# Fitting a helical minibinder to a glutathione S-transferase

This site on a glutathione S-transferase from fabids posed a problem of mixed chemistry. Aromatic and aliphatic side chains lay close to charged ones, so a binder had to cover greasy surface while leaving the charges access to partners or water. All structures and binding effects here are model predictions, and experiments might show something different.

Target sequence: MQVYDGGKKIWATNGEERQAGKKELFEILKVLKAELGDKPYFGGDSFGYVDVAFVGFYSWFYAYETFGNFNIEAECPKLIAWAKRCLQRESVANSLADEKKVHEFIVEVRKWWGIE

Starting binder, 67 residues: SSRFRRRLLRMMFEILIQEYPMLKNLLDELKDESDDDDEEEERAREIMRNFMRRMLRMLRDILRRRQ

The binder's first helix ran from the target's W112 past F105 to Y49, and its second returned by way of Y4 and W60. Each round made two replacements in the best binder so far, called the parent.

## Round 1: L30V/I47E

With L30V/I47E, predicted affinity decreased sharply. In the parent, first-helix L30 had rested against the target's G48 and Y49, and second-helix I47 against its A53 and F54. The variant could not be placed reliably, but shortening one hydrophobic side chain and charging another plausibly undermined both contacts.

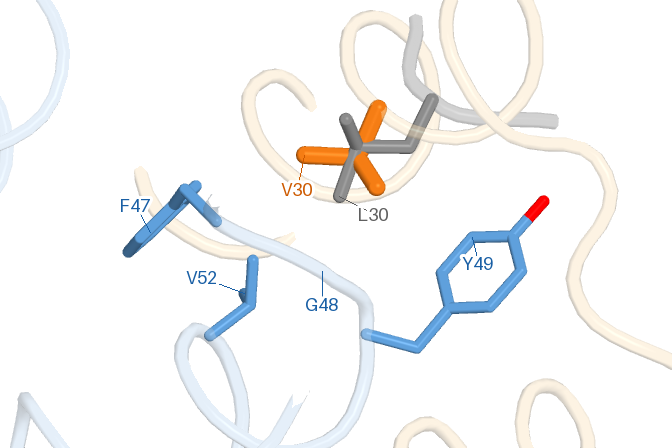
L30V near the target's F47, G48, Y49 and V52, with the old side chain gray, the new one orange and target residues blue. These views use one predicted model apiece and draw its polar contacts as dashes; the text goes by what most predictions agree on, which may be fewer bonds.

## Round 2: F4I/I47D

F4I/I47D was predicted to be strongly deleterious, and no dependable binding arrangement emerged. The binder's F4, early in the first helix, had lain against the target's E108, K111 and W112. A carboxylate again faced nonpolar surface at position 47, a likely penalty, although its effect could not be separated from that of F4I.

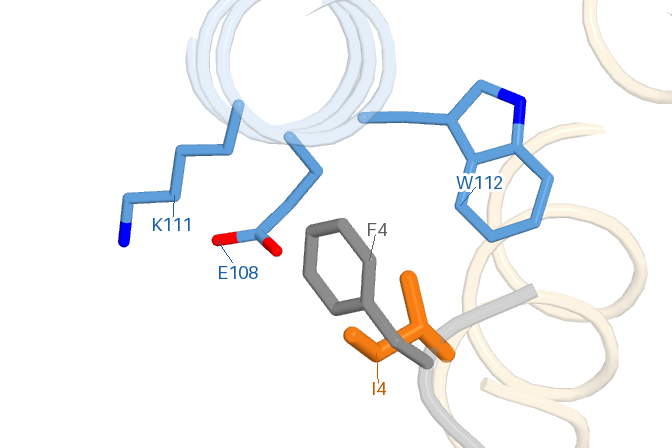
F4I beside the target's E108, K111 and W112.

## Round 3: M22A/R54F

The modelled interaction got stronger with M22A/R54F, which became the parent. On the second helix, R54 had formed a salt bridge with the target's D5. Phenylalanine instead met the target's Y4, W11 and W60, while the binder's R57 took over the salt bridge. Aromatic packing was thus added with D5 still paired, a plausible source of the gain. On the first helix, A22 kept methionine's contact with the target's S95 but not N94, and may also have contributed.

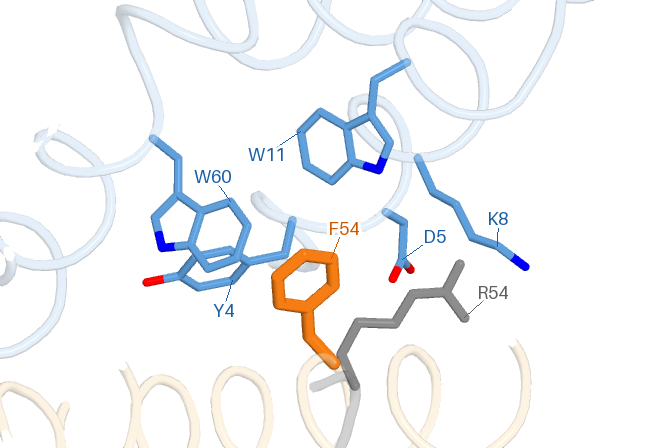
R54F among the target's Y4, D5, K8, W11 and W60.

## Round 4: L30F/R66M

The predicted effect of L30F/R66M was negative, so the parent stayed. The larger ring at position 30 added the target's F47 to G48 and Y49, while position 66, in the binder's tail, moved from the target's W113 to W112. However, the binder's R5 lost W112 and its Q18 lost a hydrogen bond to the target's L96 backbone. Local gains may have come at the expense of the wider fit.

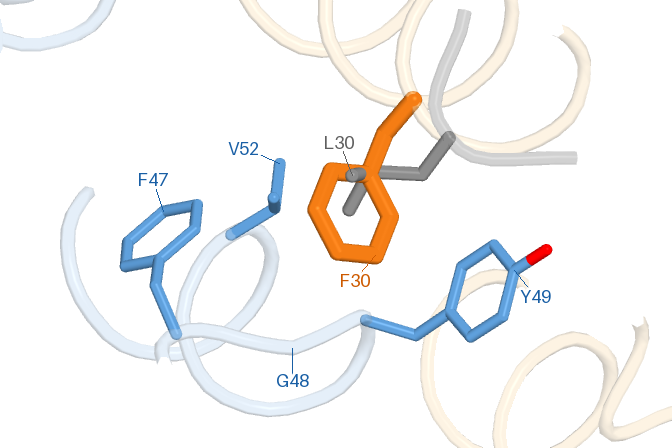
L30F against the target's F47, G48, Y49 and V52.

## Round 5: E40L/R60Q

E40L/R60Q made the modelled interaction much weaker and left the binder's placement uncertain. Both positions lay on the second helix, where E40 had only grazed the target's Y49 and V50, and R60 had no consistent partner. These sparse contacts did not explain the loss.

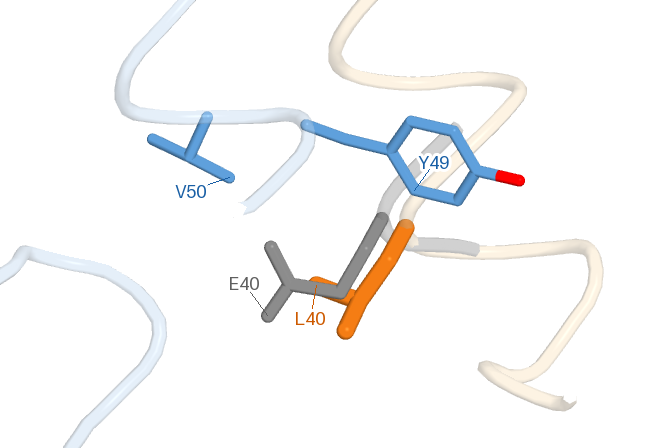
E40L near the target's Y49 and V50.

## Round 6: I15M/I47M

Predicted affinity fell steeply for I15M/I47M, which yielded no trustworthy complex. The binder's I15, midway along the first helix, had contacted the target's V102 and F105, and I47 had covered its A53 and F54. Methionine is also hydrophobic, but longer and more flexible, so shape probably mattered at one or both positions.

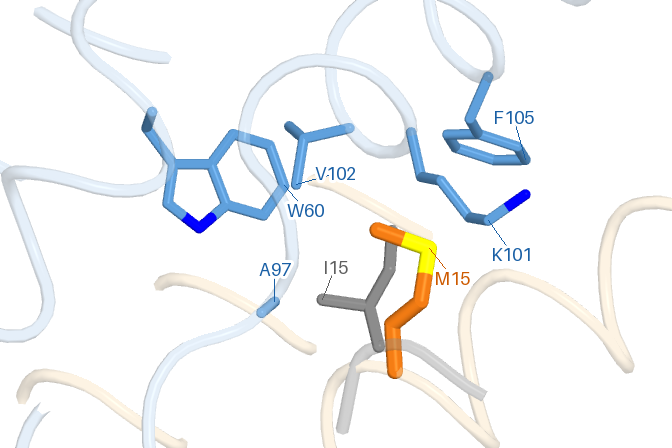
I15M near the target's W60, A97, K101, V102 and F105.

## Round 7: L23I/F51W

L23I/F51W had a large negative predicted effect, with no reliable placement. First-helix L23 had nestled among the target's V52, S95 and L96, and second-helix F51 had met its Y4 and W60. Moving a branch toward the backbone or enlarging a ring looks conservative, but either could have disrupted a close fit.

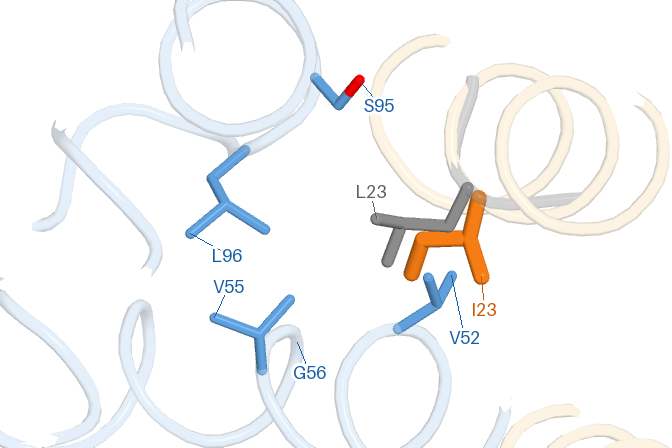
L23I among the target's V52, V55, G56, S95 and L96.

## Round 8: E40F/R60E

The modelled interaction got far weaker with E40F/R60E. The new ring reached the target's Y49, while position 60 still had no steady partner. The binder's E29 gained bonds to the target's R89 and S91, but its E19 lost the hydrogen bond to S59 and its L23 left V52. The first helix appeared to have shifted, trading central contacts for peripheral ones.

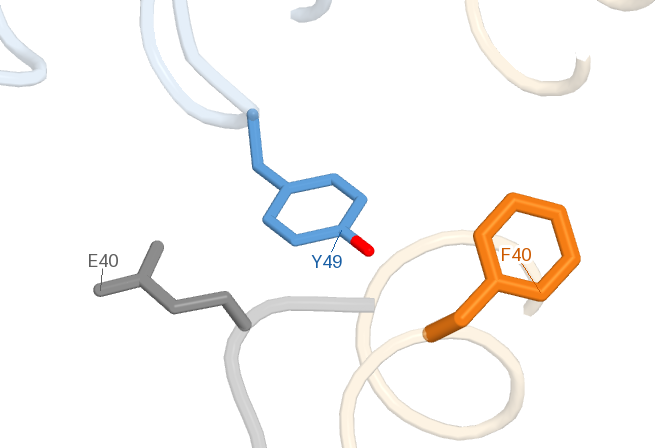
E40F beside the target's Y49, with the old binder overlaid on the new pose.

## Round 9: L30E/F54W

L30E/F54W was predicted to be highly deleterious, and its binding geometry remained unresolved. Glutamate put a charge where leucine had covered the target's G48 and Y49. Tryptophan demanded more room than the binder's F54 had occupied among the target's Y4, W11 and W60. Either could have been responsible.

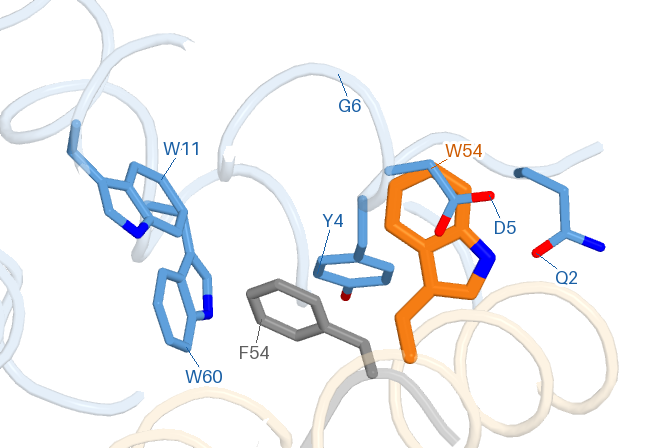
F54W near the target's Y4, D5, W11 and W60, with the variant overlaid on the parent's pose.

## Round 10: F4Y/M58R

Predicted affinity decreased with F4Y/M58R. The new tyrosine hydrogen-bonded to the target's E108 and retained W112. On the second helix, M58 had touched the target's W11 and F105, whereas arginine kept only W11; the binder's F54 also lost W60. The added hydrogen bonding apparently did not offset the lost hydrophobic contact.

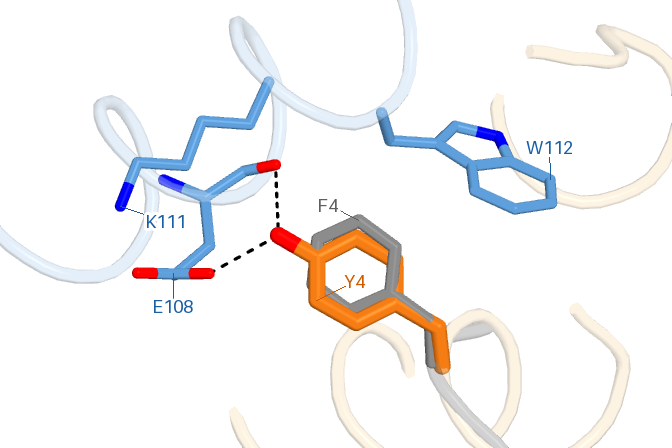
F4Y beside the target's E108, K111 and W112.

## Round 11: R7N/A44M

With R7N/A44M, the modelled interaction weakened greatly, and the binder could not be positioned with confidence. First-helix R7 had formed a salt bridge with the target's E108, which neutral asparagine could not replace. Second-helix A44 had sat against the target's Y49, where methionine may have been too bulky.

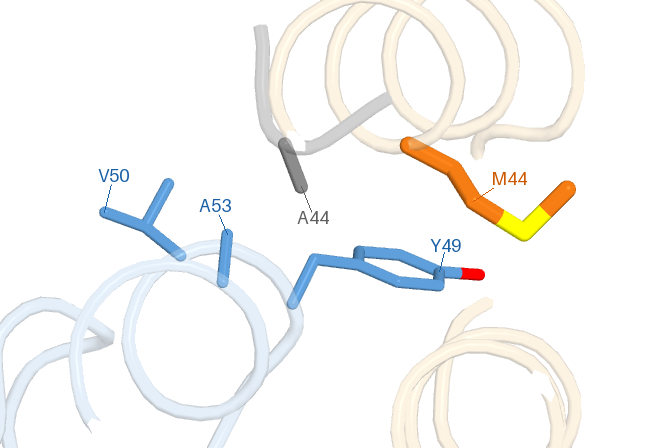
A44M near the target's Y49, V50 and A53, with the variant overlaid on the parent's pose.

## Round 12: S34T/E40M

The predicted effect was negative for S34T/E40M. In the loop between the helices, threonine only brushed the target's Y49, as serine had, while M40 settled against that ring. As in round 8, the binder's E29 gained partners while its E19 lost the target's S59 and its L23 lost V52, suggesting a similar unfavorable shift.

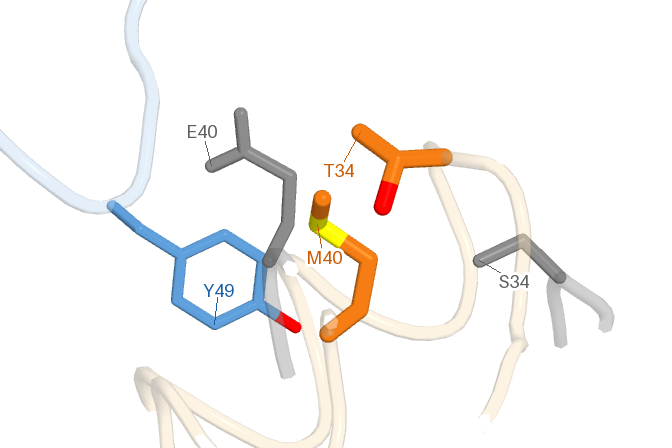
E40M and S34T near the target's Y49, with the old binder overlaid on the new pose.

## Round 13: S1I/E40V

S1I/E40V greatly decreased predicted affinity and gave no credible arrangement. The binder's terminal S1 had only skimmed the target's W112, and E40 its Y49 and V50, so contacts offered little explanation. Every hydrophobic replacement of E40 had accompanied a loss, hinting that this position suited a polar residue, though none was tested alone.

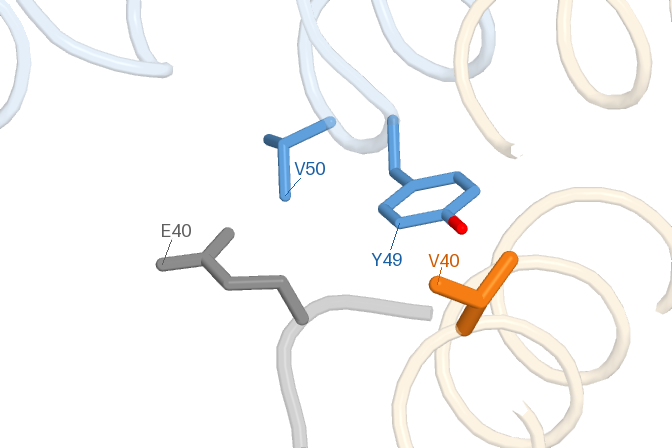
E40V near the target's Y49 and V50, with the variant overlaid on the parent's pose.

## Round 14: F4K/A22N

F4K/A22N was predicted to be strongly beneficial and became the new parent. Lysine kept the contact with the target's W112 but gave up E108 and K111, while asparagine touched S95 as alanine had. Elsewhere, the binder's L8 gained the target's F105, L26 exchanged F47 for V92, and I47 reached F57, although Q18 lost its bond to L96. The polar replacements may have let the hydrophobic face seat better, but neither could be credited individually.

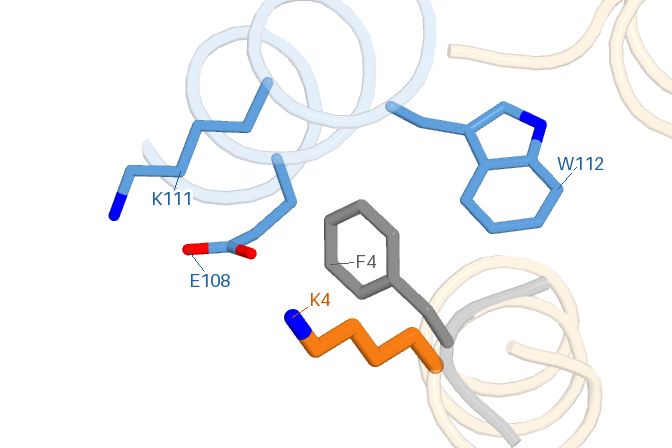
F4K beside the target's E108, K111 and W112.

## Round 15: E40A/R43L

The modelled interaction got much weaker with E40A/R43L. In the new parent, E40 had touched the target's V50, and R43, one helical turn away, had formed a salt bridge with its E35. Both new side chains contacted the target's Y49 instead, and the binder's L8 lost F105. The extra contact with Y49 was probably a poor exchange for these interactions.

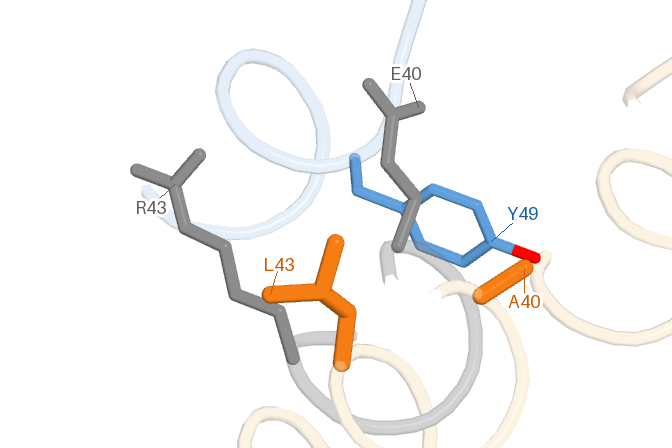
R43L and E40A near the target's Y49, with the old binder overlaid on the new pose.

## Round 16: L23R/D61Y

Predicted affinity dropped sharply with L23R/D61Y. Arginine hydrogen-bonded to the target's backbone at V52 and S95 but lost leucine's contact with L96. Late in the second helix, tyrosine touched the target's K8, V109 and W113 but gave up aspartate's salt bridge with K8. The binder's I47 also lost the target's F57, and its F51 lost W60. Placing a charge in a greasy spot while breaking an ion pair likely outweighed the new contacts.

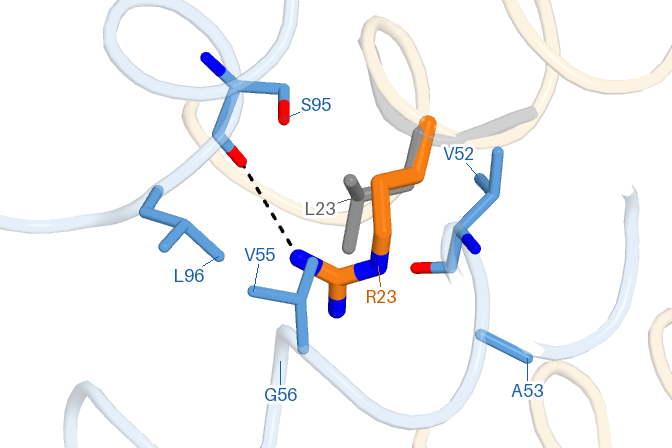
L23R among the target's V52, A53, V55, G56, S95 and L96.

## The resulting binder

The best design came from round 14. It carried F4K/M22N/R54F relative to the start, with a much stronger predicted interaction and a confidently modelled interface.

Its sequence: SSRKRRRLLRMMFEILIQEYPNLKNLLDELKDESDDDDEEEERAREIMRNFMRFMLRMLRDILRRRQ

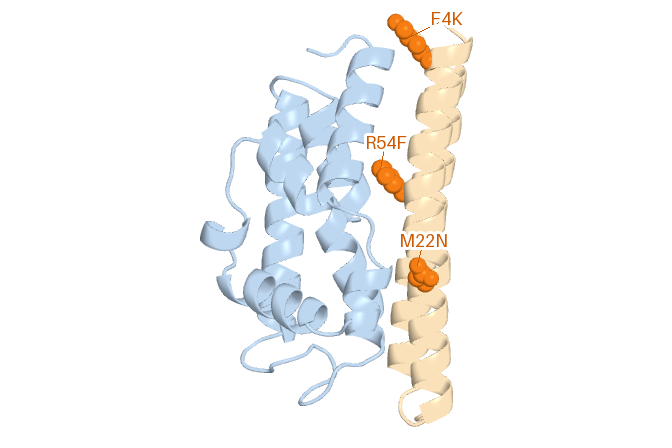
The whole complex, with the target pale blue, the binder pale orange and side chains that differ from the start as orange spheres.

## What this target wants

The predictions favored two well-fitted hydrophobic faces, although paired replacements left individual preferences tentative. On the binder's first helix, L8, M11, M12 and I15 gathered around the target's F105, while L23, L26, L27 and L30 covered the surface around its Y49, V52 and L96. On the second, small A44 faced the target's Y49, branched I47 met its A53, F54 and F57, and F51, F54 and M58 covered the patch around its Y4, W11 and W60.

Polar partners completed the favored design. The binder's R7, R43, R57 and D61 paired with the target's E108, E35, D5 and K8, respectively, and its E19 hydrogen-bonded to S59 and the A97 backbone. Lysine and asparagine suited binder positions 4 and 22 when introduced together.

The predictions argued against charges at binder positions 23, 30, 47 and 58, hydrophobic replacements of E40, and breaking salt bridges without a substitute. Reshaping fitted side chains, including enlarging either second-helix phenylalanine to tryptophan, also accompanied losses. New local contacts were no guarantee of higher predicted affinity when the rest of the interface loosened.